The binder, a nanobody, covers a largely β-stranded surface on a DUF2147 domain-containing protein from Sphingomonas, along with neighbouring loops and the edge of a helix.

Target sequence: MIDVILTLLAAAQAAAPVAAPTTIEGQWHNLTNSVEVRIGPCGKALCGWATRASPEAEAAAKNGGTSELVGTMLLRDMTPAGKNRWTGTLFVPDRDITVWASVALADPGTITMRGCLVPNFICKSQTWKRR

Starting binder: QVQLQESGGGLVQAGGSLRLSCATSTHIFDLDWVAWFRQAPGKEREFVAVLRLDDGATDYANSVKNRFTISRDNAKNTVYLQMNSLKPEDTAVYYCAAEPDDSSAAFPFSGINWGQGTQVTVSS

A model of the two together, with the target as the first chain:
């Protein structure tokens, strides 16, 4: 006699410790629509890869030593750093440099991507929109 | 494309002073910032000092605070690094870097240009 107990598991799925990644995970483009980035898991962090680029962005990256911009990891090791904020590093392919980076979720469809050459002093910010 | 030319490096005794110059090919107010970096043999290039040109604010690496001063001469389109109380660990190639006031590039910091560098050697 097989004793089959049908257990209804109503599992309350708590957001994973890196569930904040689901708030910036996805496809994003800059305002000029010259680059698209997919943000998604990379180990225990988030990373961002170029998924589309304009001819001008590809040429700039090639001049900096990145021959294939699409597929290149631009955002690296992004981890939670407060409410709606992630920090890590940004690879700048046309200058072949890596800078300190933060991403802030302004609303579900908008992020501010910030890169700093000199922390808290020489920074650039860009608004990116969800695709 | 802004071009940068450093000068003023050389050999100096510990405790001495040098002034480096960074001449820019453009009017200095066409730049967002001018900075000094340095690279010692076998080490990564490190930040030294920065001047933000819109508000005149400055910042320094902790290792050089109160010894180094960044300044500008607008008429000469030149940024200076006054280096006082020099130590052997200040020995490096010093580079200036600048970025034009331009927000149109696909990537941040696309406008950074580096000088060729000037050697500073501090003997004990």
């Amino acid at each position: 006699m097989i004793d089959v107990i049908l257990t209804l598991l109503a599992a309350a799925q708590a957001a994973a410790p890196v569930a904040a990644p689901t708030t910036i995970e996805g496809q994003w483009h800059n305002l000029t629509n010259s680059v698209e980035v997919r943000i998604g898991p990379c180990g225990k962090a988030l990373c961002g890869w170029a998924t589309r680029a304009s001819p001008e962005a590809e040429a700039a990256a090639k001049n900096g030593g990145t021959s294939e911009l699409v597929g290149t990891m631009l955002l690296r090791d992004m981890t939670p750093a407060g409410k709606n904020r992630w920090t890590g590093t940004l690879f700048v392919p046309d200058r072949d440099i890596t800078v300190w980076a933060s991403v802030a979720l302004a609303d579900p469809g908008t992020i501010t991507m910030r890169g700093c050459l000199v922390p808290n002093f020489i920074c650039k910010s860009q608004t990116w929109k969800r695709r | 494309q802004v071009q940068l030319q450093e000068s003023g490096g050389g050999l100096v005794q510990a405790g001495g002073s040098l002034r480096l110059s960074c001449a820019t090919s453009t009017h200095i107010f066409d730049l967002d910032w001018v900075a000094w970096f340095r690279q010692a043999p076998g080490k990564e290039r490190e930040f030294v000092a920065v001047l933000r040109l819109d508000d005149g604010a400055t910042d320094y690496a902790n290792s050089v605070k109160n010894r180094f001063t960044i300044s500008r001469d607008n008429a000469k389109n030149t940024v200076y690094l006054q280096m006082n109380s020099l130590k052997p660990e200040d020995t490096a190639v010093y580079y200036c870097a600048a970025e034009p006031d331009d927000s149109s590039a696909a990537f941040p910091f696309s406008g950074i240009n580096w000088g060729q560098g000037t050697q500073v050697t501090v003997s004990s």

All structures and binding outcomes here are computed, with no affinity measurements behind them. Numbering is sequential along each chain and follows no antibody scheme. Edited positions always belong to the binder, and target residues are marked as such. Each step is made on the current lead, initially the starting binder, and compared with it.

Step 1 combines D59E in CDR2 with S110R in CDR3. D59 rests against target F121, while S110 hydrogen-bonds to target D94 and, through the backbone, to target R95. The variant is a poorer predicted binder and is dropped. E59 additionally reaches target V118, and R110 forms a salt bridge with target D94. That charge pair may be a poor substitute for serine's compact hydrogen bond, though either edit could be responsible.

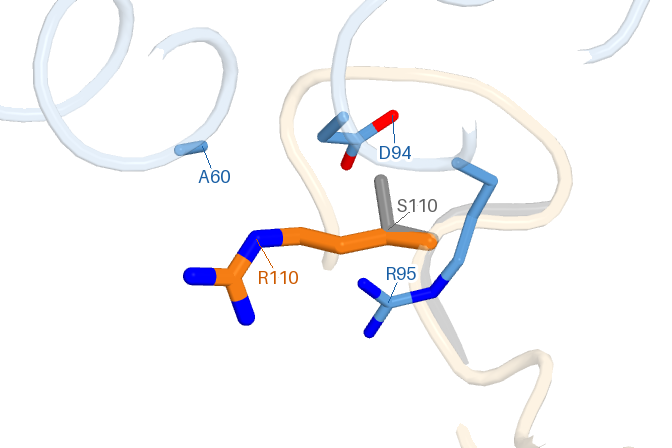
S110R beside target A60, D94 and R95, with the old side chain in gray, the new one in orange and target residues in blue. Throughout, dashed lines are the polar contacts of just the one model drawn; only those that persist from model to model count as bonds in the text.

Step 2 introduces V50Y in CDR2, where valine meets target F121 and I122, and P108T in CDR3, where proline lies against target L90 and K124. The pair is predicted to be severely damaging and is discarded. No reliable binding arrangement emerges, so new contacts cannot be assigned. Crowding by tyrosine and loss of proline's rigidity are both plausible causes.

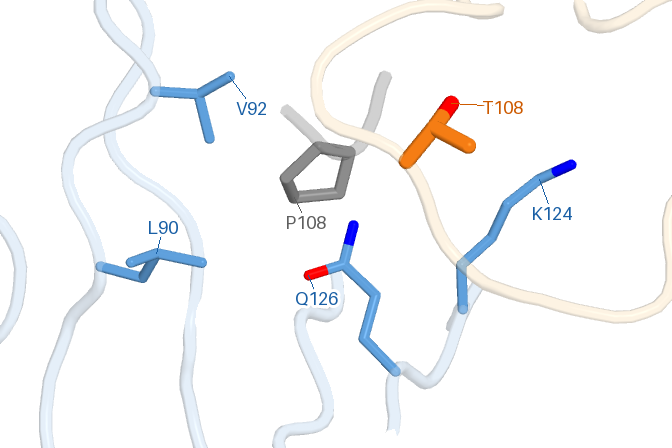
P108T with target L90, V92, K124 and Q126.

Step 3 is F109W. This CDR3 phenylalanine occupies a mostly nonpolar site formed by target V99, G115, C116, L117 and I122 through K124. Tryptophan gives a poorer predicted binder, so F109 stays. The larger ring keeps those neighbours and adds target I97. The contacts do not explain the loss, although the site may fit the smaller ring more comfortably.

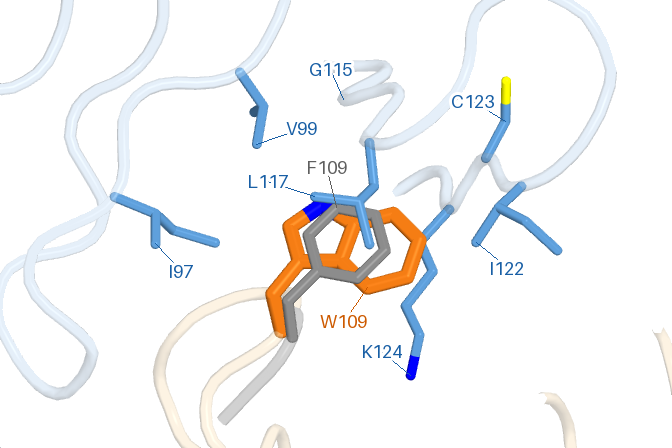
F109W among target I97, V99, G115, L117, I122, C123 and K124.

Step 4 makes I112L in CDR3, where isoleucine contributes a backbone hydrogen bond to target R95. The result is a much better predicted binder and becomes the current lead. Leucine preserves the bond and also settles against target R95 and I97. Moving the branch point one carbon away from the backbone probably lets the side chain reach this surface.

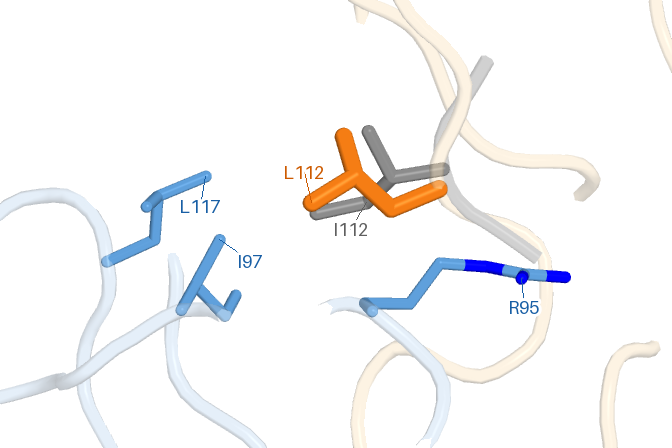
I112L near target R95, I97 and L117.

Step 5 pairs P108L with the reversion L112I. In the current lead, P108 touches target K124 and L112 lies against target R95 and I97. A large drop in predicted binding follows, and neither edit is kept. L108 extends to target S125 and Q126, while I112 retains only its backbone bond. Undoing the previous gain could account for the drop, leaving the effect of P108L uncertain.

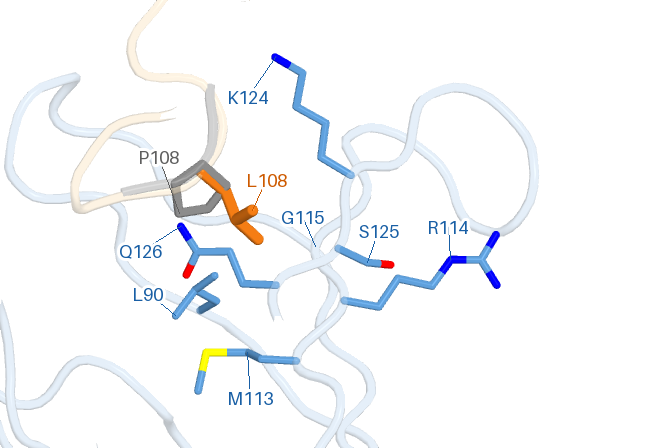
P108L with target L90, M113, R114, G115, K124, S125 and Q126.

Step 6 brings W33F in CDR1 and A105L in CDR3. W33 leans on target L117 and I122, whereas A105 only grazes target Q126. Together the edits are predicted to be advantageous, and both enter the current lead. F33 keeps target I122, and L105 makes a backbone hydrogen bond to target Q126. The binder framework also gains contacts: F37 meets target I97, Q39 hydrogen-bonds to target D96, and E44 forms a salt bridge with target R76. These may outweigh a few losses elsewhere, but neither edit can be credited alone.

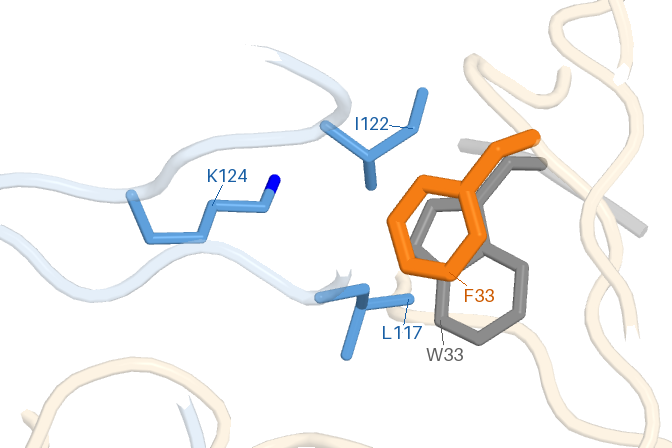
W33F beside target L117, I122 and K124.

Step 7 applies D32S in CDR1 and L112P. D32 is at the margin of target K124, and L112 engages target R95 through both backbone and side chain. The variant is a far poorer predicted binder and is set aside. S32 has no persistent partner, P112 moves to target L117, and the binder shifts, losing the new framework contacts. Proline lacks an amide hydrogen and restricts the backbone, which may explain the vanished bond to target R95.

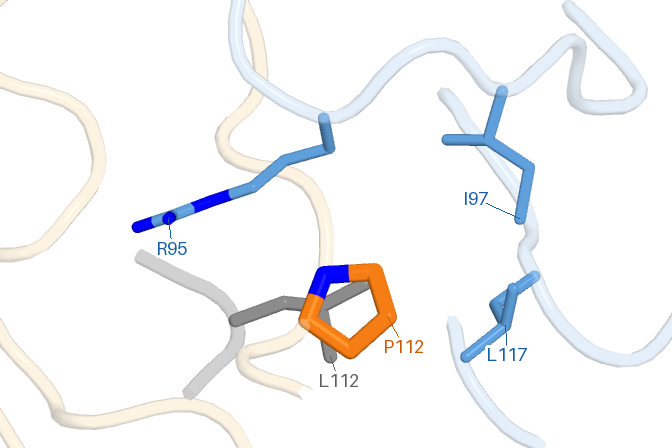
L112P near target R95, I97 and L117.

Step 8 tests S110V alone, at the serine bonded to target D94 and R95. It is predicted to be strongly damaging, and serine is retained. Valine touches target D94 but makes neither hydrogen bond, and CDR3 also loses backbone bonds to target N30 and Q126. The small hydroxyl-bearing residue thus appears to help position the surrounding loop.

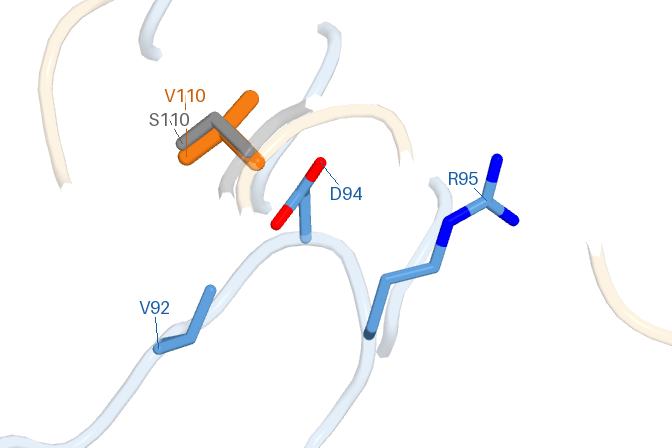
S110V with target V92, D94 and R95.

Step 9 combines L105D and S110W, replacing residues that hydrogen-bond to target Q126 and to target D94 and R95, respectively. This yields a much poorer predicted binder, which is not kept. D105 makes backbone bonds to target N30 and S34 instead, and W110 lies against target V99, G115 and K124. The tryptophan occupies part of the site used by binder F109, suggesting a rearranged loop, though the aspartate may also contribute.

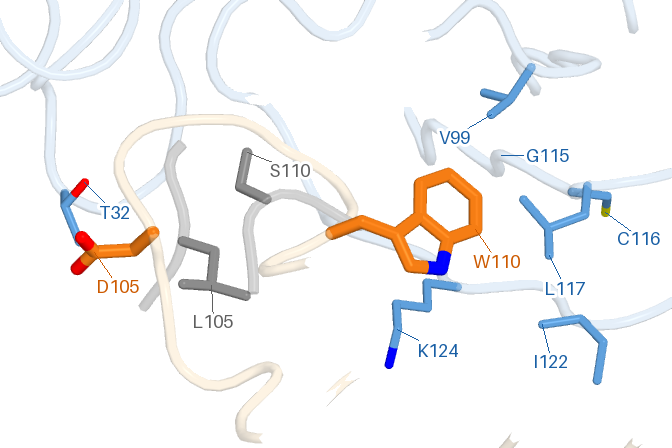
S110W and L105D with target T32, V99, G115, C116, L117, I122 and K124.

Step 10 is G111S, at a CDR3 glycine that just brushes target R95. The edit is predicted to be highly damaging and is rejected. Serine adds no real contact, while binder E44 parts from target F91 and D96, and binder R45 loses its main-chain hydrogen bond with target D96. Glycine may permit a backbone shape that seats the framework against this strand.

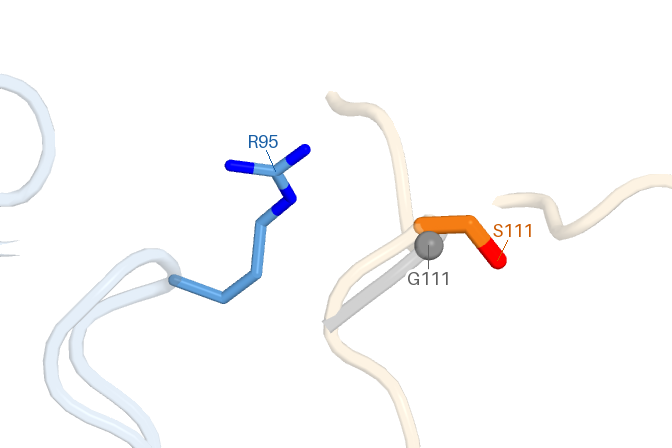
G111S next to target R95.

Step 11 introduces R52F in CDR2 and A106R in CDR3. R52 lies along target F121 and I122, and A106 has a backbone bond to target N30. The pair is predicted to be tolerated, with no clear gain, so the current lead stands. R106 keeps that bond, touches target V35, A57 and A60, and forms salt bridges with target E56 and D94. F52 finds no lasting contact, and framework links to target R76, D96 and I97 disappear. Gains and losses may roughly cancel.

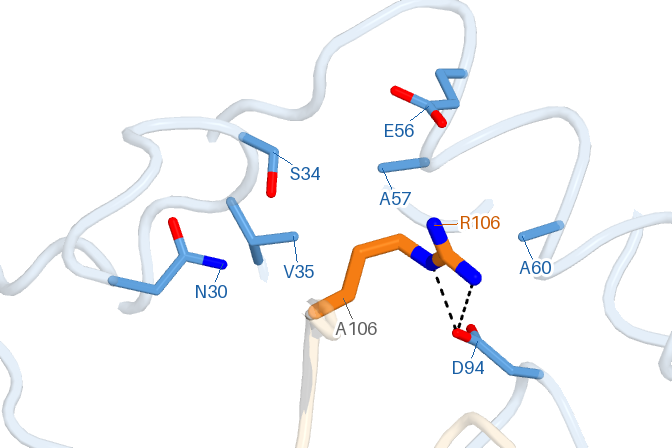
A106R among target N30, S34, V35, E56, A57, A60 and D94.

Step 12 joins F33Y with S110R. F33 contacts target I122, and S110 holds target D94 and R95. Predicted binding is far poorer, and both edits are dropped. Y33 adds target L117, but R110 keeps only the backbone bond to target R95, and framework contacts with target R76, F91 and D96 are lost. Removing serine's bond to target D94 is again a likely factor, although the tyrosine's share is unknown.

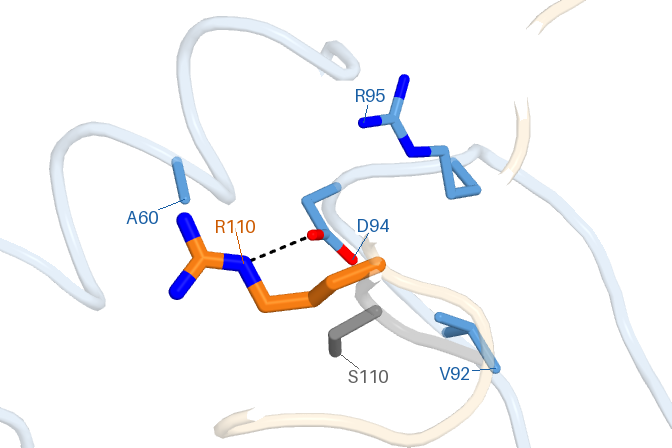
S110R with target A60, V92, D94 and R95.

Step 13 makes V50S and, in CDR3, E99M. V50 sits against target L117, F121 and I122, while E99 forms a salt bridge with target K124. The combination is predicted to be very damaging and is not carried forward. S50 reaches only target I122, and M99 touches the lysine without pairing with its charge. Reduced nonpolar coverage and the missing salt bridge could each matter.

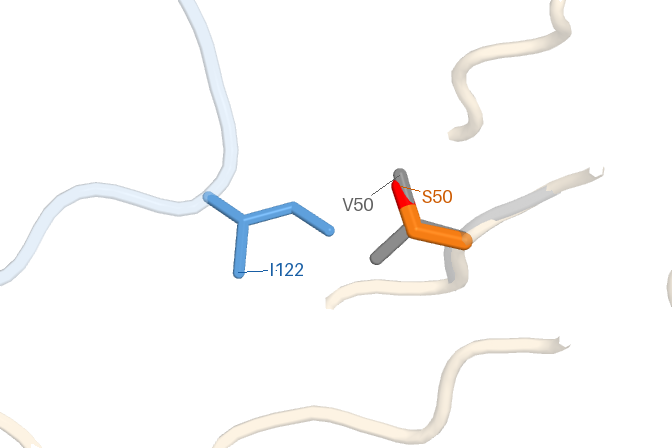
V50S beside target I122, with the old binder superimposed on the new pose.

Step 14 pairs L105Y with P108A. L105 has its backbone bond to target Q126, and P108 nestles against target L90, K124 and Q126. The variant is a markedly poorer predicted binder, leaving the current lead unchanged. Y105 preserves the bond, but A108 only skims the surface. Proline's ring probably supplies both packing and loop shape, though it is never replaced in isolation.

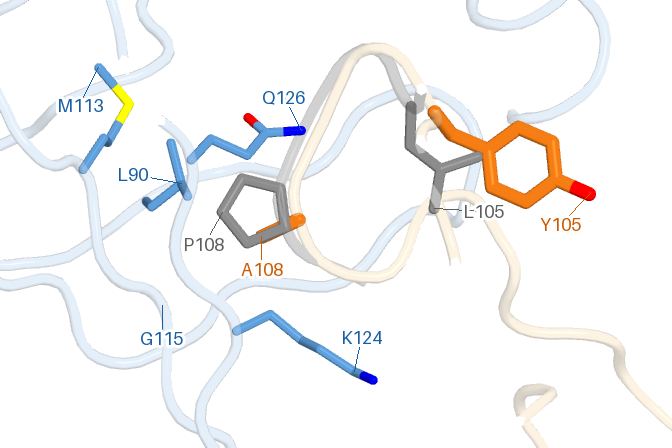
P108A and L105Y with target L90, M113, G115, K124 and Q126.

Step 15 introduces S104L and F107L in CDR3. S104 scarcely reaches target T32, while F107 contacts target V35, L74, V92, P93 and W128 and has a backbone bond to target Q126. This is a better predicted binder and becomes the current lead. L104 meets target A60, L107 lies against target M113 and W128, and binder L105 now touches target A57 and makes a backbone bond to target N30. Although S110 loses its backbone bond to target R95, the repacked loop seems to fit better overall. The two contributions cannot be separated.

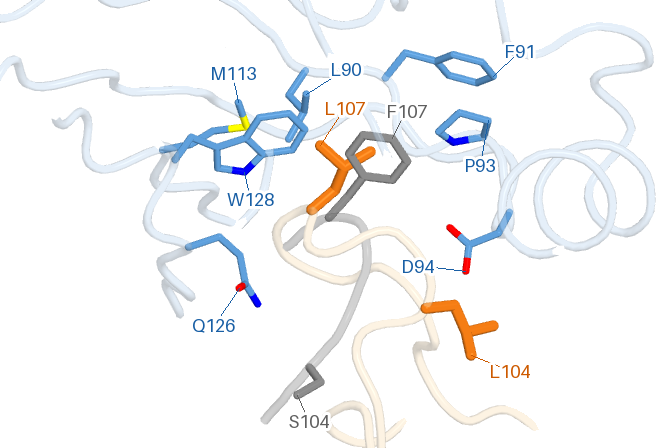
F107L and S104L with target L90, F91, P93, D94, M113, Q126 and W128.

The best design overall carries W33F, S104L, A105L, F107L and I112L. It is a far better predicted binder than the start, with a confidently modelled interface.

Final binder: QVQLQESGGGLVQAGGSLRLSCATSTHIFDLDFVAWFRQAPGKEREFVAVLRLDDGATDYANSVKNRFTISRDNAKNTVYLQMNSLKPEDTAVYYCAAEPDDSLLALPFSGLNWGQGTQVTVSS

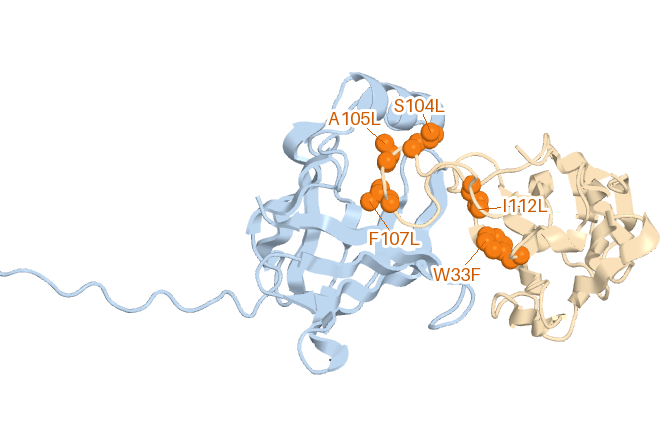
The final complex, with the target in pale blue, the binder in pale orange and side chains that differ from the start as orange spheres.

On this target, the predictions favor an interface centred on CDR3. Binder F109 fills the nonpolar site around target G115, flanked by the rigid P108, a small hydrogen-bonding S110 for target D94, and glycine at 111. Leucine at 112, against target R95, is the clearest single gain. Leucines at binder 104, 105 and 107 and phenylalanine at 33 are also favored, though only as parts of paired edits. Binder F33, F47 and V50 provide nonpolar cover for the target surface spanning L117 to I122, an acidic binder side chain pairs with target K124, and the framework lies along target D96 and I97.

The predictions disfavor tryptophan at binder 109, valine at 110, serine at 111 and isoleucine at 112. With less certainty, they also argue against bulky residues at 110, proline at 112, and replacing V50, E99 or P108. Added bulk or an extra contact does not by itself improve predicted binding.